Designing a minibinder against a TetR-type helix-turn-helix protein

The chemical problem at this site is to cover a long, greasy stretch of helices while accommodating the charged side chains scattered around it. The target is an HTH tetR-type domain-containing protein from Actinomycetes, and the binder is a 69-residue miniprotein that meets it mainly through its second and third helices. Every structure and binding effect here is computed rather than measured.

Target sequence: MSDDVLLDAAKKCVLAVGVRRTTLAEIARTAKVSRMTVYRRFPDVRSVLATLMTREFGGLLQGAAEPEVEPAHFREKLVQSSSAAVAALSGDPLFRTLLDLDSELVLPYIVERFGKTQRFAEGVILHLLKSGHEDGSIRKGDLAAQARTLLLLIQSFAFSYRPAIADVDEKKLMAEFANVLDAALRP

Starting binder: MSLSRRDKSSFRSVRLLLFFAMYAFILEILADEDGDEESEEVEEFFEFARRVARNFLLDDDELRRRRRR

Predicted complex (target, then binder):
Amino acid sequence: MSDDVLLDAAKKCVLAVGVRRTTLAEIARTAKVSRMTVYRRFPDVRSVLATLMTREFGGLLQGAAEPEVEPAHFREKLVQSSSAAVAALSGDPLFRTLLDLDSELVLPYIVERFGKTQRFAEGVILHLLKSGHEDGSIRKGDLAAQARTLLLLIQSFAFSYRPAIADVDEKKLMAEFANVLDAALRP
Amino acid sequence: MSLSRRDKSSFRSVRLLLFFAMYAFILEILADEDGDEESEEVEEFFEFARRVARNFLLDDDELRRRRRR
């Protein structure tokens, strides 16, 4: 039996009950295999989910599309990247489930501290900002402050996306998001 | 984890890097809930993410050369 059967079951479990409540026993029941079959392949839930995340990302790599429009400069690249980030996060079922069913696990990263993932994302933003300073397309400013502000804007839109489009047109909202970012970064 | 030439070209897409960060976030949250601040699973994901970002940065170097022209 391939790992795909177990990984498909794990994804179903996460989408149904969230990451905290997904167990190896439930994965085994969902996959219709013995618990020993699962334990032999994966010592814990975290190892299953790491393998699942690797597979999901690998699938995206195989089917990835290049950006439709090549950016002319780093301001445009940063605005496009930020809009893509919001769209990618808000459209992903696993991310939505995390917010819907595991929100108590997310909240500390909003109100108490930044984690490794947020710091990694901020580093990517900072690199793009620095490049935009160098090519003249992004107004000079404090790199750390600019990067943190963009992280918070992206994060805010990603976390609040569903209510944000409940009574505001989605296309108009995202166009405004892009316009605000572009205007704020113009030299 | 070994990347093909096609896979490296796909990493130029910021969307793919952001999807990777999202999946890493799920694992980070699980490790934190377990009290495992030095999780090897999380560290392995970020080591992979840094390799992906390096390919993304190579694309940035190409953009800089075009602008300098």

Each variant makes substitutions in the running best, initially the starting binder, and is compared with it.

With F25M, F46S and D59K applied, binding is predicted to weaken. Binder Phe25, in helix 2, lies against target Leu98, Tyr109 and Thr117, while Phe46, in helix 3, covers target Lys116, Thr117 and Phe120. Asp59 has no steady partner. The variant cannot be placed reliably, so losing the aromatic rings is only a plausible cause.

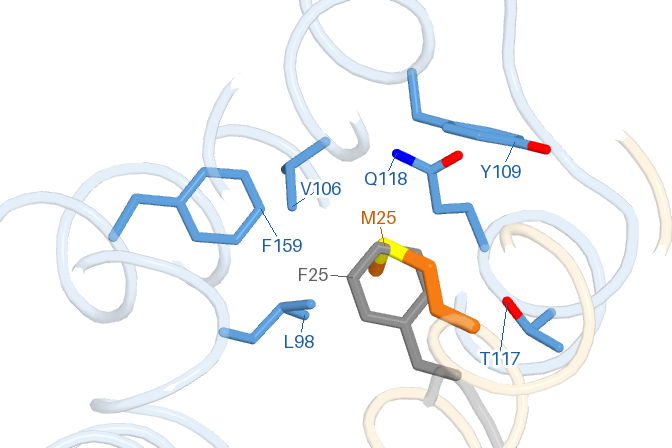
F25M near target Leu98, Tyr109 and Thr117, with the old side chain gray, the new one orange and target residues blue. Only one of the repeated predictions is pictured each time, with dashes for its possible hydrogen bonds; the text counts only contacts that most of the models share.

The variant with V14Y, F25Y and I29K is probably a worse binder. In helix 2, Val14 touches target Ser81, and Ile29 nestles among target Leu98, Leu105, Val106 and Tyr109. Again the pose is uncertain, but burying a lysine there, beside a new hydroxyl at binder position 25, could be costly.

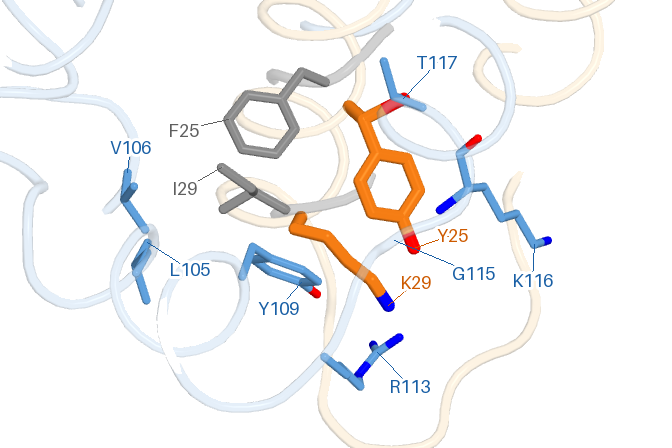
F25Y and I29K near target Leu105, Val106, Tyr109 and Thr117.

Set against the running best, V14A with D60G is a predicted tie and is not kept. Alanine still reaches target Ser81. Glycine, in helix 3, gives up packing on target Phe74 and a salt bridge to Lys77, while the backbone of binder Phe56 gains a hydrogen bond to that lysine, perhaps compensating.

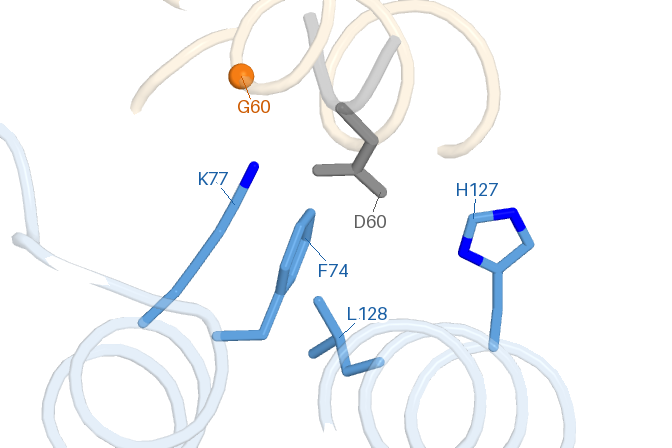
D60G near target Phe74 and Lys77.

F19K with D60S is likely beneficial for binding, and this variant becomes the running best. In helix 2, Lys19 keeps the phenylalanine's contact with target Leu60, loses Ala88 and adds a salt bridge to Asp92. Lysine suits such a boundary, having a greasy stem and a charged tip. Binder Ser60 still touches target Phe74 and hydrogen-bonds to Lys77. Either substitution could account for the gain.

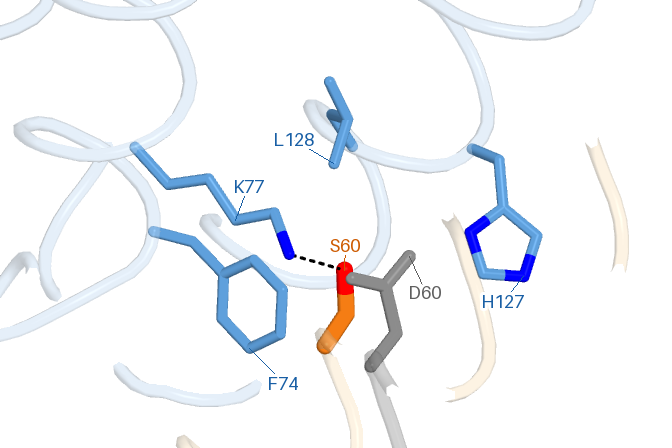
D60S near target Phe74 and Lys77.

With F20L, D34E and F48A applied, predicted binding is greatly enhanced, and all three are carried forward. Binder Phe20 and Phe48 both leaned on target Phe57; now Leu20 does so and Ala48 has no steady contact, which may relieve crowding. At the end of helix 2, Glu34 retains the salt bridge to target Arg46, though it nears the like-charged Asp44. Elsewhere, binder Arg15 pairs with target Glu66. The credit cannot be divided.

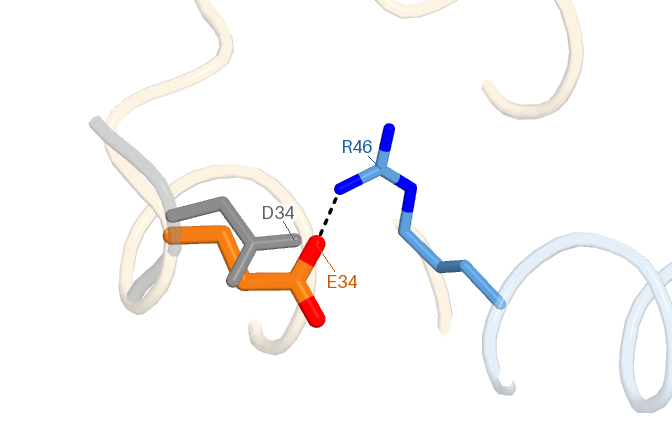
D34E beside target Arg46.

Combining L18R, A31L and A49E probably makes a far worse binder. In helix 2, Leu18 rests on target Ala85 and Ala88, and Ala31 on Arg46; in helix 3, Ala49 faces target Phe120. No dependable pose emerges, but charges on nonpolar surfaces and extra bulk at a close contact are all suspects.

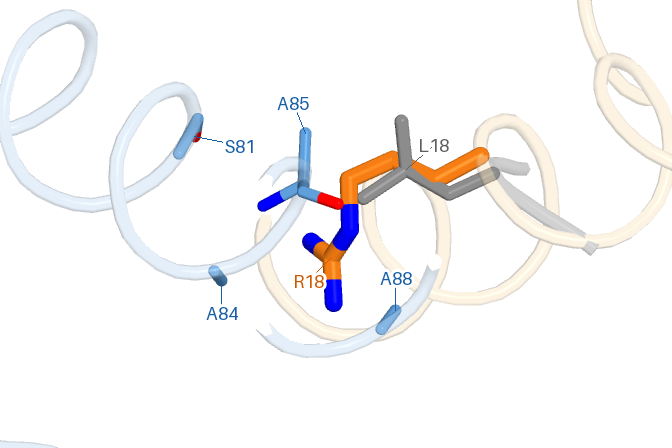
L18R near target Ala85 and Ala88.

A31N alone against the running best gives a large predicted advantage to the running best. Asparagine hydrogen-bonds to target Arg46, where alanine simply packed. However, binder Asp36 stops packing on that arginine, and binder Phe25 loses its backbone hydrogen bond to target Thr117. This spot seems to need a small side chain, which would also fit the earlier leucine result.

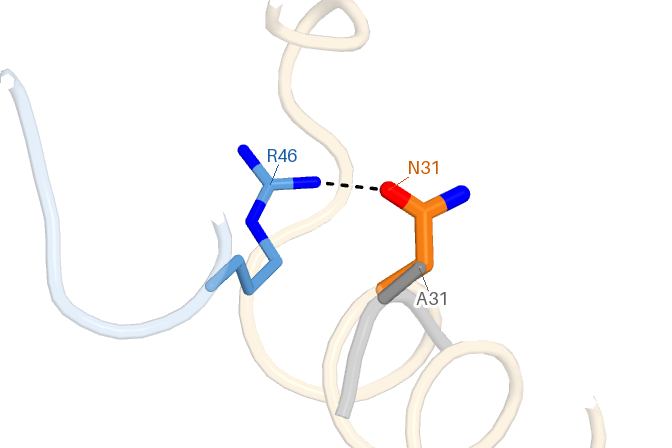
A31N beside target Arg46.

L16R with F46Q is likely very detrimental to binding. In helix 2, Arg16 preserves leucine's contacts with target Phe57 and Leu61 and adds a hydrogen bond to the Leu60 backbone. Binder Gln46 abandons target Lys116, Thr117 and Phe120. That lost packing may be the larger cost, though the substitutions are not separated.

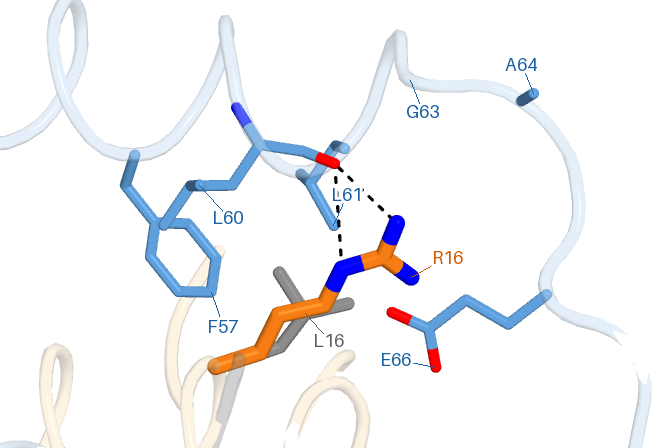
L16R near target Phe57, Leu60 and Leu61.

With R64W applied, binding is presumably maintained, and the running best stays. Late in helix 3, Arg64 packs on target Phe74, hydrogen-bonds to Ser131 and pairs with Glu134. Tryptophan trades the polar links for packing on target Asp135 while keeping Phe74, apparently an even exchange.

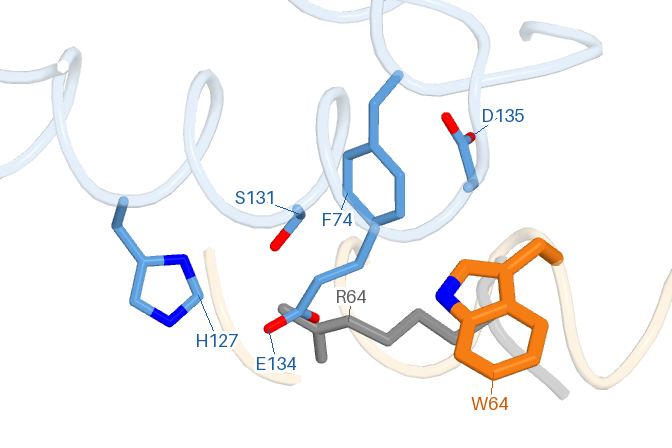
R64W near target Phe74, Ser131, Glu134 and Asp135.

The variant with I26L, D59A and R64M is probably a worse binder. In helix 2, Leu26 touches target Leu98 instead of isoleucine's Met53 and Leu94, and binder Ile29 loses target Val106. Ala59 drops a marginal contact with target Lys77, and Met64 exchanges arginine's polar links for target Pro71 and His73. Since tryptophan did without those links, altered packing around binder position 26 is a reasonable suspect.

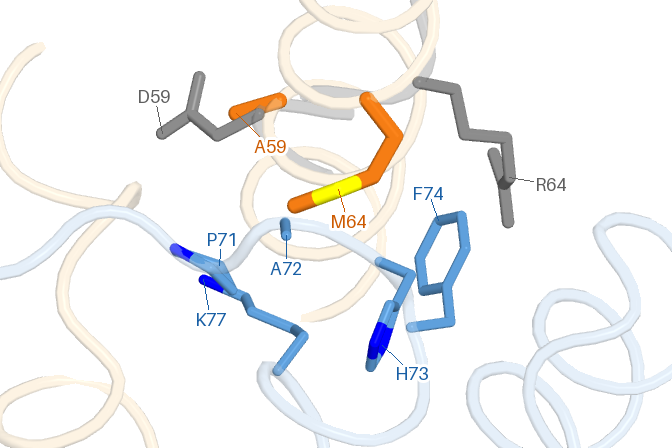
R64M and D59A near target Pro71, His73, Phe74 and Lys77, with the old binder laid onto the new pose.

Compared with the running best, E33A with E40P is a predicted tie and is set aside. Ala33, near the end of helix 2, loses a salt bridge to target Arg20 and only grazes Leu105. Binder position 40, in helix 3, has no steady partner either way. The bridge seems dispensable, perhaps because water competes for both charges.

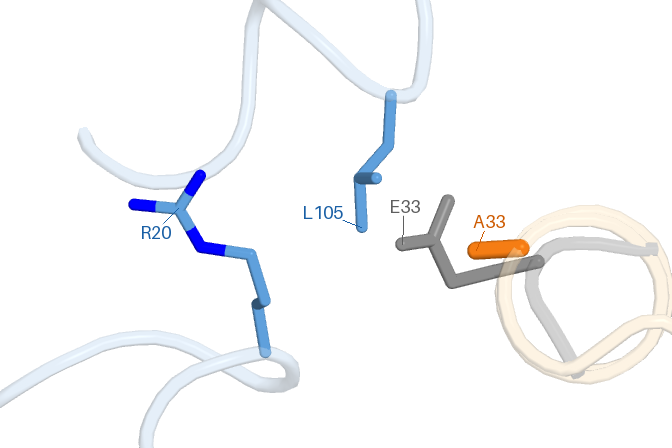
E33A near target Arg20 and Leu105.

S10E, K19E and F46Y together are likely very detrimental to binding. Binder Glu10, in a loop, loses serine's faint contact with target Glu70. Glu19 turns the attraction to target Asp92 into a like-charge encounter. Binder Tyr46 leaves the Phe120 patch and merely brushes target Arg46. Repulsion and lost packing could both contribute.

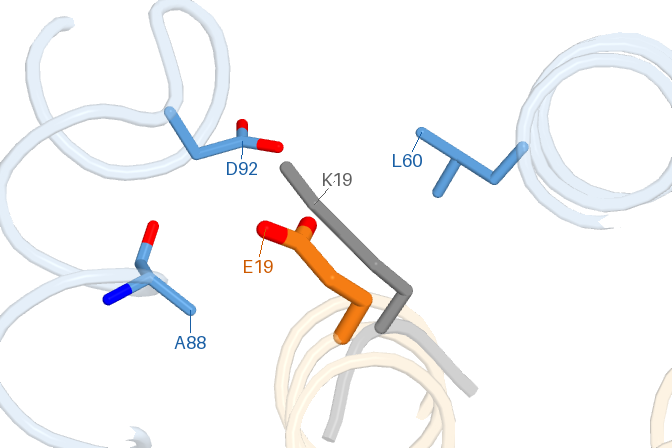
K19E near target Leu60, Ala88 and Asp92.

With A24V and R67Y applied, binding is presumably maintained, and neither is kept. Binder position 24, in helix 2, only skims target Thr117 either way. At the tip of helix 3, tyrosine loses arginine's contact with target His73 and its hydrogen bond to the Asp135 backbone, suggesting that these contribute little.

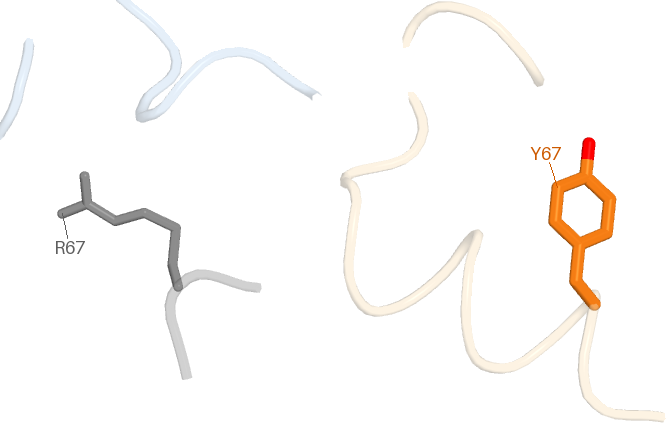
R67Y, with the old binder laid onto the new pose and no target residue close enough to draw.

Combining L16Y, L27V and F56V probably makes a far worse binder. Tyr16 moves from target Phe57 and Leu61 to Leu60 and Ala64, while Val27, in helix 2, keeps target Ala50 and Met53. In helix 3, Val56 loses phenylalanine's hold on target Lys77, Val124 and Leu128. The whole pose shifts, possibly from added bulk in one place and a gap in another.

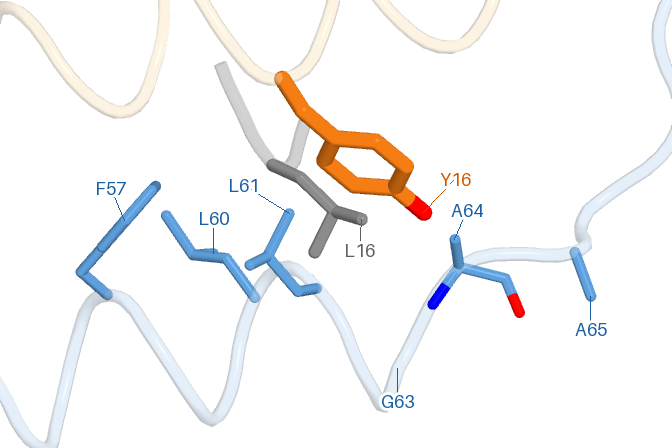
L16Y near target Phe57, Leu60, Leu61 and Ala64.

Between M22A and the running best, the predicted advantage goes to the running best. Met22, midway along helix 2, reaches target Leu89, Asp92 and Phe95; alanine hardly touches Leu89 and Phe95. Binder Tyr23 gains a hydrogen bond to target Asp92, apparently too little to repay the unfilled space.

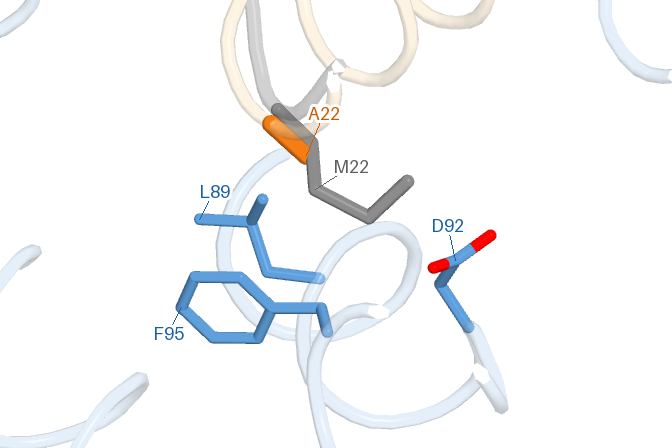
M22A near target Leu89, Asp92 and Phe95.

L18I is likely beneficial for binding and joins the running best. Isoleucine keeps leucine's contacts with target Ala85 and Ala88 and also reaches Leu89. The two side chains are isomers, so the gain presumably comes from shape, with the branch nearer the backbone fitting this surface better.

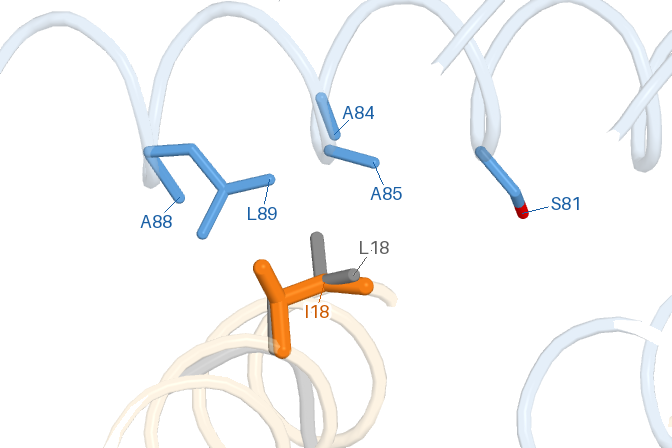
L18I near target Ala85, Ala88 and Leu89.

With L16A, D59K and R64W applied, binding is presumably reduced. Binder Ala16 retains target Phe57 but loses Leu60 and Leu61. Lys59 lacks even aspartate's slight contact with target Lys77, and Trp64 again replaces polar links with packing. R64W was neutral alone earlier, which points toward the other two substitutions.

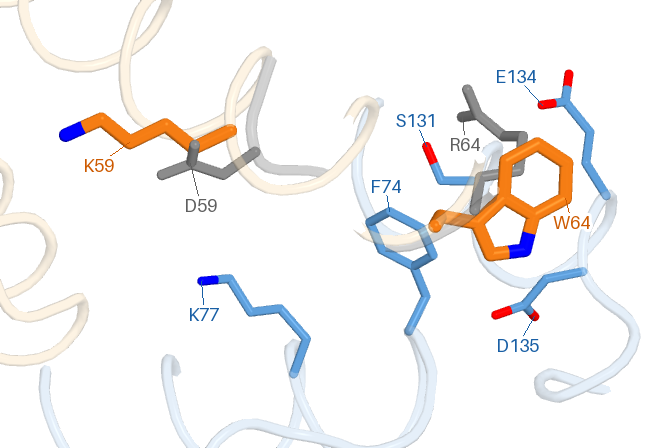
R64W and D59K near target Phe74, Lys77, Glu134 and Asp135.

The overall best carries L18I, F19K, F20L, D34E, F48A and D60S. It has a confidently modelled interface and is predicted to bind far better than the start.

Final binder: MSLSRRDKSSFRSVRLLIKLAMYAFILEILADEEGDEESEEVEEFFEAARRVARNFLLDSDELRRRRRR

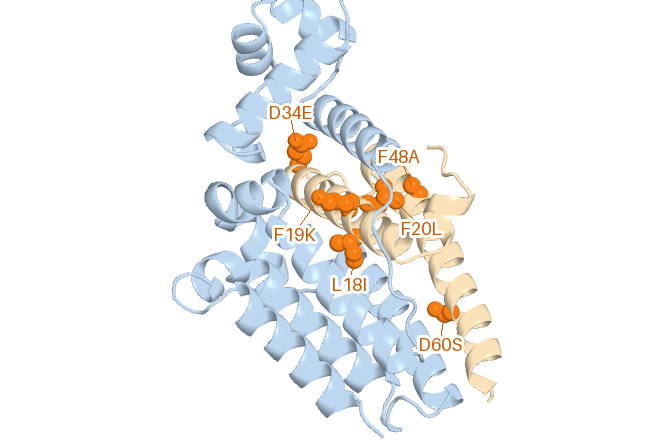
The final complex, with the target pale blue, the binder pale orange and side chains that differ from the start as orange spheres.

For this target, the predictions favor a well-fitted nonpolar face on binder helix 2. The clearest evidence, from single substitutions, supports isoleucine at 18 against target Ala85, Ala88 and Leu89, a long nonpolar side chain at 22 against Leu89 and Phe95, and alanine at 31 beside Arg46. Combined substitutions suggest, less firmly, keeping binder Leu16, Phe25, Ile26 and Ile29, along with Phe46 and Phe56 in helix 3, and using smaller side chains at 20 and 48 around target Phe57.

At the margins, the favored design offers Lys19 to target Asp92, Glu34 to Arg46 and Ser60 to Lys77, while binder positions 33, 64 and 67 appear more forgiving. The predictions argue against putting charge into the nonpolar patches, facing target Asp92 with an acid, enlarging binder Ala31, or giving up close packing for an extra hydrogen bond.